# An antibody Fv against an acetyltransferase

Our target was an acetyltransferase, and the site was a surface where a helix lies beside the strand that begins the chain. The binder was an antibody Fv, with a heavy chain (HC) and a light chain (LC), each numbered sequentially. Every structure and outcome I'll describe was computed, and none was measured.

The target sequence: MDINIRELHTLEEWTQSFEVMKALRTNLSLESYLSLRQVMTQEGYQLFGLYAEGELVSLAGIRLCTNLYNGRHVFIYDLVTSPHHRSHGYGERLLTSIHEYGREQGAVLVALESGVARKDAHRFYEERMGYTRRSYSFRKEI

The starting Fv: VH: QVQLVQSGAEVKKPGASVKVSCKAFGYTSTGYKIHWVRQAPGQGLEWVGWISPENGKTNYAQKFQGRVTMTRDTSISTAYMELSRLRSDDTAVYYCARESPVLGPLPIWGQGTMVTVSS VL: DIQMTQSPSSVSASVGDRVTIACRASESVSYYLNWYQQRPGKAPQLLIYAASRLQSGVPSRFSGSGSGTDFTLTINSLQPEDFATYYCQQSNSSSTTFGGGTKLEIK

In silico complex, binder last:
């Protein structure tokens, strides 16, 4: 199996990634995805893709961050594997590569949020990937 | 910290072969390619090829096709580069470097191995 | 193969100067352009990856720019420790290519 992980930079690369991202962000339109690309990347968002035999099968959207309570860290905004390619460990493989990339860039931890109803994701992060639950995420529309 | 430590300097005659080792210490993974890059005295960097320790897949620069063989032993976290039919213009420092898990840059380099080929 | 051309091949500058080094690819390499510093007797060290991203631990006086075929490494306010040779490398293809190098000499 030929596996390649690369950052997606161009409009064309993001366009080609839309269907994989939509599996996670089900209400996302292509227009919104591409229009947000510019702002997100200017703010430091990086989109990584895992390609298996030349086919894009998994995505990770991250940011290298520094704040007072996590120090230098990677924050994962999006992690998704195409439904057609599940059970091949692609999500684990991509996430492992993101951990190492973070270490290379001086990160001391990786953080993320997962919806309270996503039990399979919670087991994946906690039991498979060694994450711990640290805090609640609170949101308010304004 | 990940470190790459290479085998010691070699002196060889033309026509011989040399095998250089590159051992990884610290956190290491087999999912990332190990590149070999050489530098003749006073010259620039010249890419020789890479090996994926995970599956042993290789890619060699055209100039070295047929003379270079890259192998690995994952049980000891070591990659090897063997160059055969040595010539005097193969005299160089040979570096190993680990590719970032995201395709492209080489953030981690070994200290280099001087290979001298003299008649 | 993608040819990488660096210019100038050498440059002399004083501490405090701003120095720019150019790298041109024979075909587009998108953003897959990396910069390395090599001090005498030492292995190369990654400075910049993905054209403009600073490697951890690299001083902010280093910056990179460009995409496609034309790229620039800039050193603002040159320091004595910046005496070294600088290389660009394209990583757009599986057969990576280095530029010929630029030797920076500090007066």
């Amino acid at each position: 199996m030929d596996i390649n992980i690369r950052e997606l930079h161009t409009l064309e690369e993001w366009t080609q990634s839309f269907e994989v991202m939509k599996a996670l962000r089900t209400n996302l339109s292509l227009e919104s995805y591409l229009s947000l690309r510019q702002v997100m990347t200017q703010e430091g968002y990086q989109l990584f893709g895992l390609y298996a035999e030349g086919e894009l099968v998994s995505l990770a959207g991250i940011r290298l961050c520094t704040n007072l309570y996590n120090g230098r860290h990677v924050f994962i905004y999006d992690l998704v594997t195409s439904p057609h390619h599940r059970s091949h460990g692609y999500g684990e493989r991509l996430l492992t590569s993101i951990h190492e990339y973070g270490r290379e860039q001086g990160a001391v931890l990786v953080a993320l949020e997962s919806g309270v109803a996503r039990k399979d994701a919670h087991r994946f992060y906690e039991e498979r990937m060694g994450y711990t639950r640290r805090s609640y995420s609170f949101r308010k529309e304004i | 910290q990940v470190q790459l430590v290479q085998s010691g300097a070699e002196v060889k005659k033309p026509g011989a072969s040399v095998k250089v080792s590159c051992k990884a210490f610290g956190y290491t993974s087999t999912g990332y390619k190990i590149h070999w890059v050489r530098q003749a005295p006073g010259q620039g960097l010249e890419w020789v090829g890479w090996i994926s320790p995970e599956n042993g897949k290789t890619n060699y620069a055209q100039k070295f096709q047929g003379r270079v063989t890259m192998t690995r032993d994952t049980s000891i976290s070591t990659a090897y580069m063997e160059l055969s039919r040595l010539r005097s213009d193969d005299t160089a420092v040979y570096y190993c470097a680990r590719e970032s898990p995201v395709l492209g840059p080489l953030p981690i380099w070994g200290q280099g191995t001087m290979v001298t080929v003299s008649s | 193969d993608i040819q990488m051309t660096q210019s100038p091949s050498s440059v002399s500058a004083s501490v405090g100067d701003r120095v720019t080094i150019a790298c041109r690819a024979s075909e587009s390499v998108s953003y897959y352009l990396n910069w390395y510093q090599q001090r005498p007797g030492k292995a190369p060290q990654l400075l910049i990856y993905a054209a403009s991203r600073l490697q951890s631990g690299v001083p902010s006086r280093f910056s990179g720019s460009g995409s496609g075929t034309d790229f620039t490494l800039t050193i603002n306010s040159l320091q004595p420790e910046d005496f070294a040779t600088y290389y660009c490398q394209q990583s757009n293809s599986s057969s990576t290519t280095f530029g010929g190098g630029t030797k920076l000499e500090i007066k």

Binder residues always carry HC or LC; the others are the target's. At the start, the third HC loop reached from I5 on the strand to S97, E100, Y101 and E104 on the helix. The LC met the helix's end at Q105, along with the stretch from R6 to H9.

## Along the helix

Let's begin with HC G31Y, at a glycine that only grazed R93. The modelled interface improved, and this design became the current lead. The tyrosine lay against R93 and T96, so its ring probably covered helix surface that glycine could not reach.

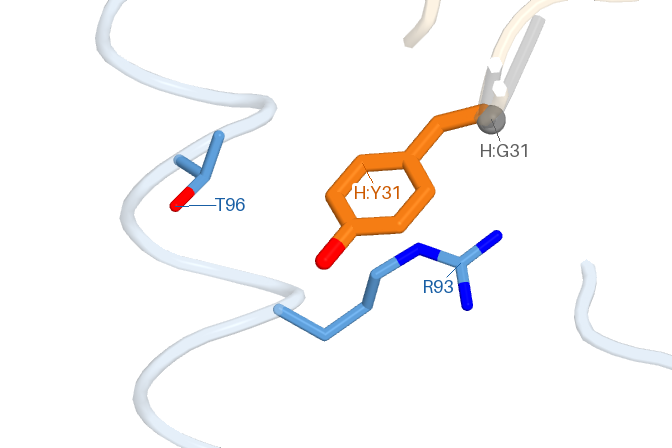
HC G31Y beside R93 and T96, with the old residue gray, the new one orange and target residues blue. Only one of the repeated predictions is pictured each time, with dashes for its possible hydrogen bonds; a bond that most other predictions lack is treated as absent in the text.

The next design combined HC R98H, LC Y49Q and LC S56R. The arginine had formed salt bridges with E100 and E104, the tyrosine had hydrogen-bonded to Y101 and rested on Y101 and Q105, and the serine's backbone had bonded to Q105. Predicted affinity fell sharply, and the current lead stayed. No reliable pose emerged. Losing a positive charge beside two glutamates was a plausible cost, but the mutations were not separated.

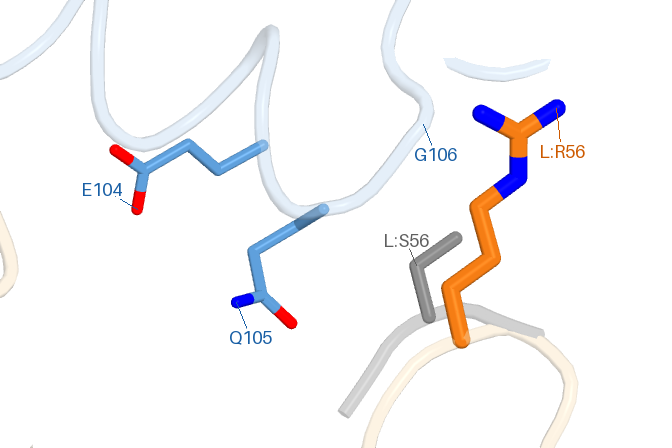
LC S56R near E104, Q105 and G106.

HC S29Y replaced a serine that had no lasting contact with the target. The design ranked lower and was dropped. The tyrosine found no steady partner either. Elsewhere, hydrogen bonds appeared to N4 and M1, while HC S100 and LC Q55 lost theirs to E104, an exchange that did not clearly explain the result.

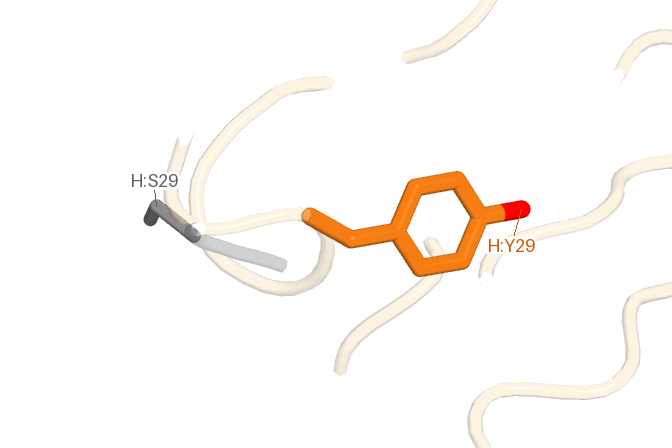
HC S29Y, with no target residue near enough to draw.

Now consider HC P101W, at a proline nestled against S97, E100 and Y101. This mutation was predicted to destabilize the complex severely, and it was not kept. The binder could not be placed with confidence; presumably tryptophan was too bulky for a spot so close to the helix.

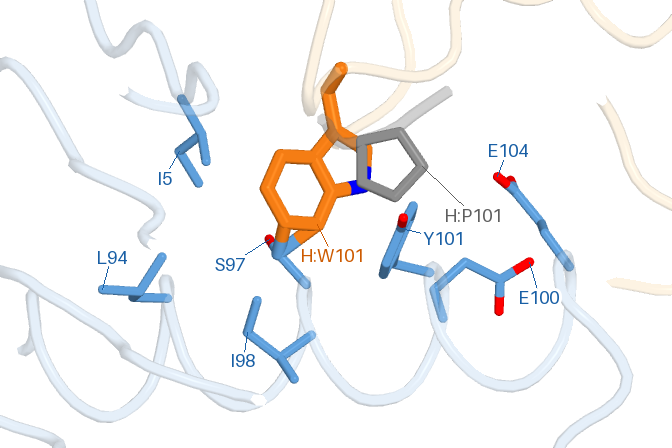
HC P101W among target residues including S97, E100, Y101 and E104.

LC Y49E changed the framework tyrosine that met Y101 and Q105. By the score, it was far inferior to the current lead, and its pose was uncertain. The likely trouble was the missing ring, perhaps compounded by a negative charge near an already acidic helix face.

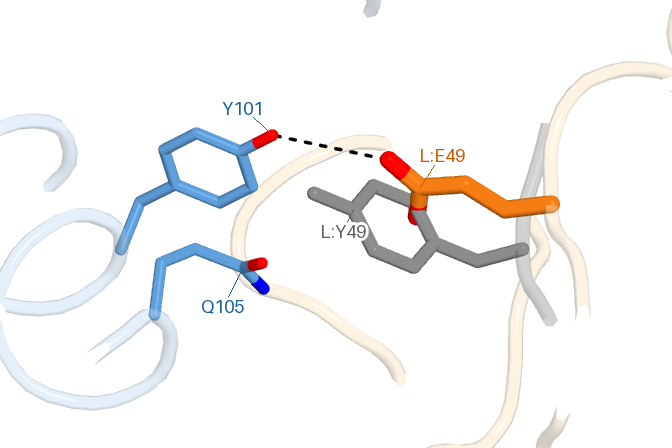
LC Y49E with Y101 and Q105.

Nearby, LC L54N came with LC Q55N. The leucine had just brushed Q105, while the glutamine had hydrogen-bonded to Q105 and the backbone of E104. Predicted affinity was essentially unchanged, so the current lead stood. LC N54 still brushed Q105, and LC N55 kept only the Q105 bond, suggesting that the bond to E104 was dispensable.

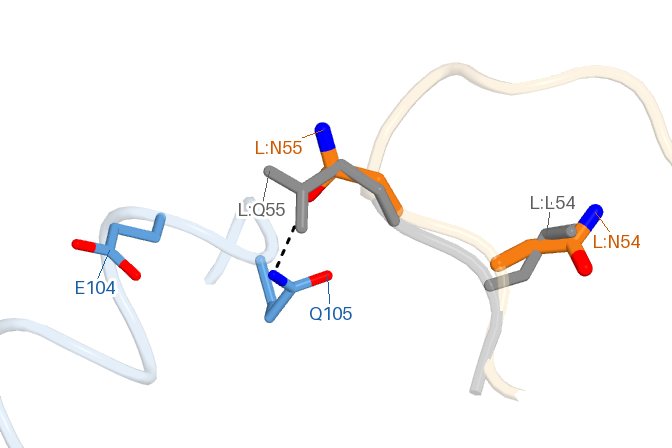
LC L54N and LC Q55N beside E104 and Q105.

## The strand and the third HC loop

Over at the strand, a design paired HC L103D with LC Y32N. The leucine had made a backbone-to-backbone hydrogen bond with I5; the tyrosine had leaned on R6 and H9 and bonded to the backbone of E7. Predicted affinity rose greatly, and both mutations entered the current lead.

HC D103 kept the backbone pairing, added a hydrogen bond to the I5 backbone, and settled against N4 and I5, while LC N32 made no steady contact. HC K33 and HC N55 gained bonds to N4 and M1, respectively, as HC R98 let go of E100 and HC S100 lost its bond to E104. A small polar side chain may suit an exposed strand edge, though neither mutation can be credited alone.

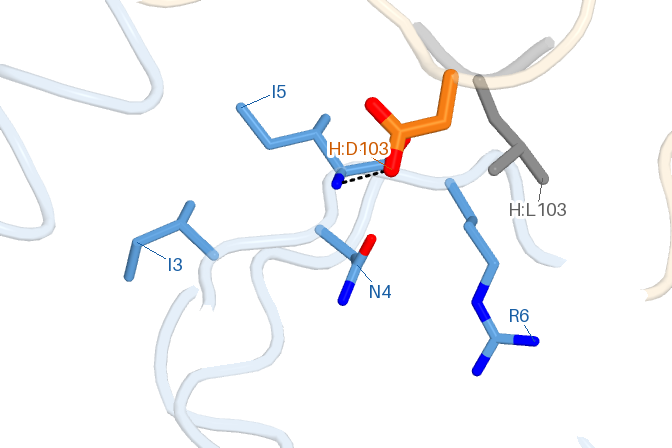
HC L103D alongside I3, N4, I5 and R6.

What about HC P101D with LC Y49D? The proline by now touched S97, E100, Y101 and E104, and the tyrosine still held Y101 and Q105. The modelled interface deteriorated badly, and both were discarded. Without a dependable pose, we can only infer that the aspartates sacrificed packing and were repelled by the helix's glutamates.

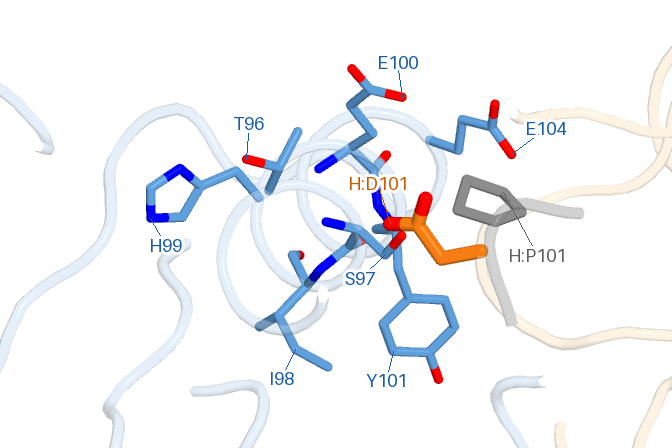
HC P101D, laid onto the earlier design's pose, near S97, E100, Y101 and E104.

Then came HC K33V, HC R98L and HC S100G. The lysine had bonded to N4, the arginine had paired with E104, and the serine had skimmed Y101 and E104. This design ranked far lower than the current lead, with no convincing placement. Lost polar partners or a loop loosened by glycine could each have contributed.

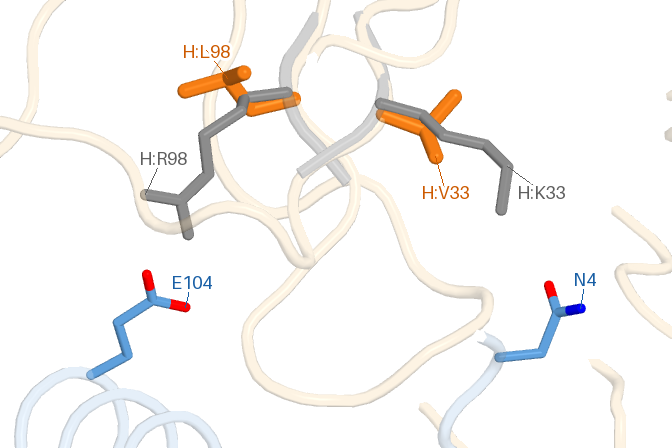
HC K33V and HC R98L, laid onto the earlier design's pose, with N4 and E104.

## The two ends of the helix

HC Y31D took us back to the tyrosine lying on R93 and T96. Predicted affinity fell, so the tyrosine stayed. You might expect aspartate to pair with R93, but it hardly reached it. The lost packing apparently outweighed new contacts between HC Y27 and R103.

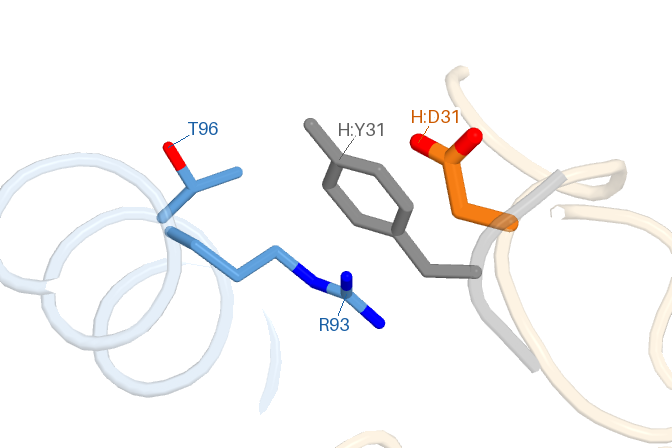
HC Y31D next to R93 and T96.

Another design brought together HC P53M, LC Q55N and LC S56L. The proline had no steady target contact, the glutamine had bonded to Q105, and the serine had touched Q105 and bonded to it through its backbone. The combination was predicted to stabilize the complex and became the current lead.

Both Q105 bonds survived, LC L56 extended its packing to G106, and HC M53 found no steady partner. HC R98 regained its E100 salt bridge and HC S100 its E104 bond, while HC Y32 left E100. Leucine covering the helix's end is an appealing explanation, although this design did not isolate it.

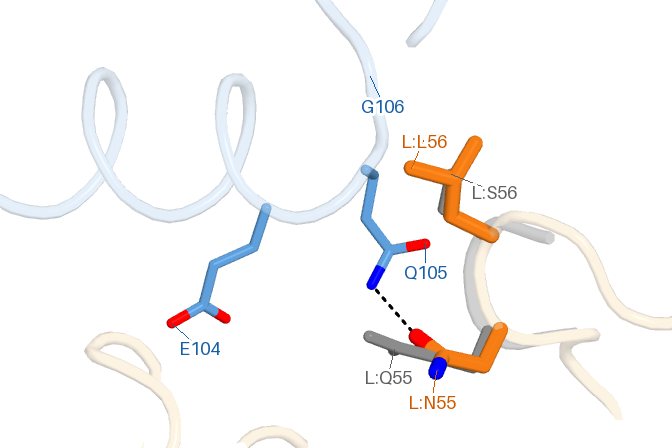
LC S56L and LC Q55N with E104, Q105 and G106.

HC Y31N and HC P101A replaced the ring on R93 and T96 and the proline on the middle of the helix. The design ranked about level with the current lead, which was retained. HC N31 touched only R93; HC A101 sat against S97 and E100, and its backbone bonded to E104. Alanine has a backbone NH that proline lacks, and the new bond may have offset lost packing.

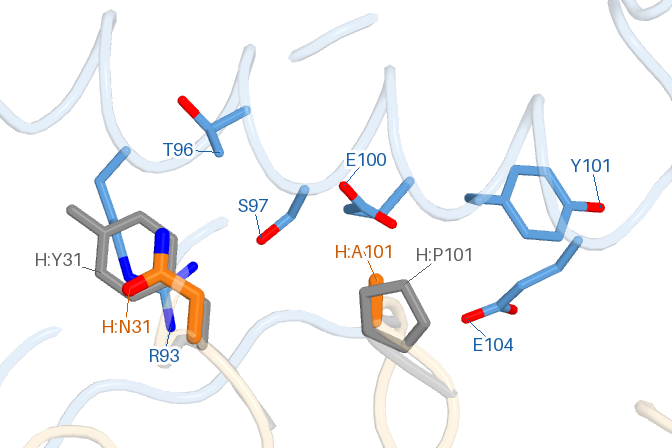
HC P101A and HC Y31N with R93, T96, S97, E100, Y101 and E104.

Next, HC Y31E and LC L56S altered the tyrosine on R93 and T96 and the leucine on Q105 and G106. The modelled interface deteriorated greatly, and neither was kept. HC E31 did form a salt bridge with R93, but contacts with T96 and G106 disappeared, as did the bond from HC N55 to M1. The charge pair seemingly could not repay those combined losses.

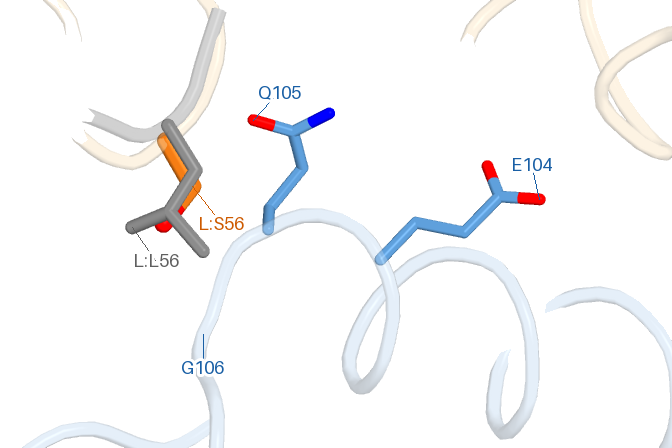
LC L56S beside E104, Q105 and G106.

## Around Y101 and E7

HC P101H arrived with LC R53Q. The proline had contacted S97, E100, Y101 and E104, and the arginine had formed a salt bridge with E7 while resting on Q46. The result was far inferior by the score and was set aside. Histidine kept only S97 and E100, glutamine made no lasting contact, and HC R98 lost its E100 salt bridge. Poorer fit and lost charge pairing may both have mattered.

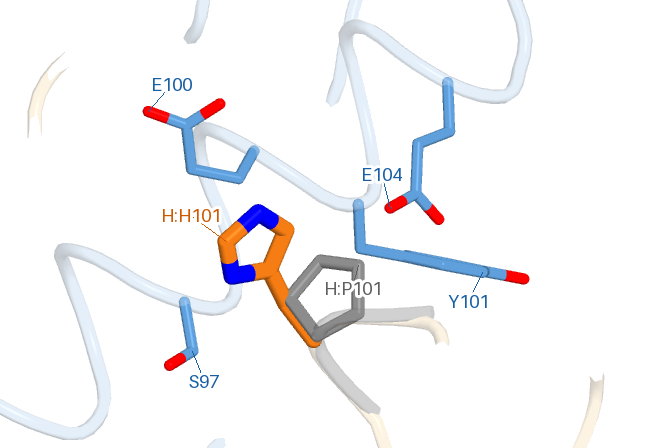
HC P101H facing S97, E100, Y101 and E104.

LC Y49L put leucine in place of the tyrosine that bonded to Y101 and lay against Y101 and Q105. It ranked lower than the current lead. Leucine held no steady contact, and LC N55 and LC L56 lost their bonds to Q105. Hydrophobicity alone thus seemed insufficient; the tyrosine's reach and hydroxyl probably steadied this corner.

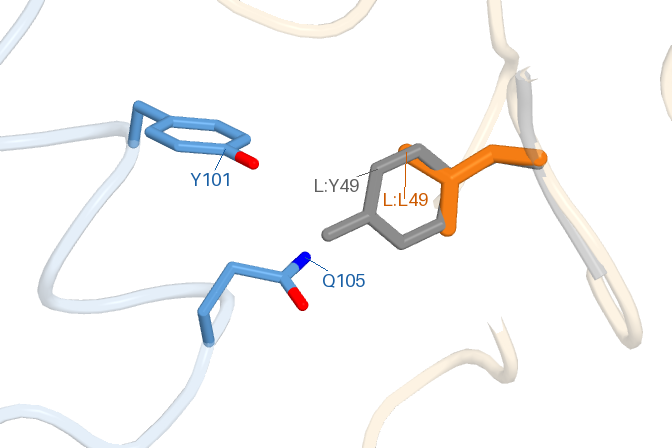
LC Y49L near Y101 and Q105.

## The whole interface

The best design overall carried HC G31Y, HC P53M and HC L103D, with LC Y32N, LC Q55N and LC S56L. It ranked far higher than the start, and its interface was predicted with confidence.

Its sequence: VH: QVQLVQSGAEVKKPGASVKVSCKAFGYTSTYYKIHWVRQAPGQGLEWVGWISMENGKTNYAQKFQGRVTMTRDTSISTAYMELSRLRSDDTAVYYCARESPVDGPLPIWGQGTMVTVSS VL: DIQMTQSPSSVSASVGDRVTIACRASESVSYNLNWYQQRPGKAPQLLIYAASRLNLGVPSRFSGSGSGTDFTLTINSLQPEDFATYYCQQSNSSSTTFGGGTKLEIK

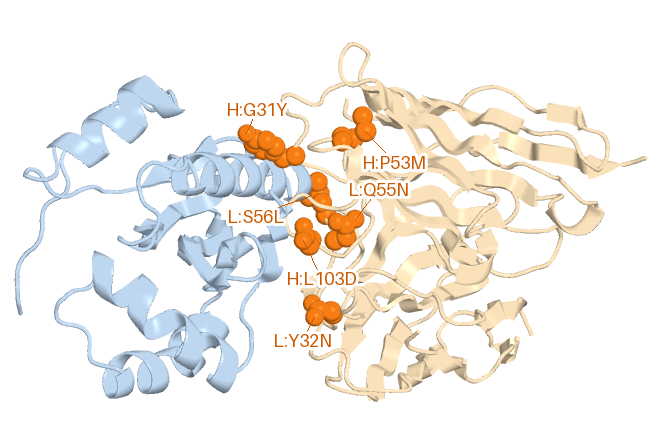
The final complex, with the target pale blue, the binder pale orange and side chains that differ from the start as orange spheres.

So what did this target want? Along the helix, the predictions favored tyrosine at HC 31 over R93 and T96, a compact residue at HC 101, and tyrosine at LC 49 against Y101 and Q105. Asparagine at HC 31 and alanine at HC 101 were tolerated together.

With evidence only from combined mutations, they also favored arginine at HC 98 for E100 and E104, arginine at LC 53 for E7, leucine at LC 56 over Q105 and G106, and aspartate at HC 103 against the I5 backbone. Either glutamine or asparagine at LC 55 could bond to Q105.

The things to avoid, by these predictions, were bulky or acidic residues at HC 101, replacing the ring at LC 49, and acids at HC 31, however inviting R93 might look.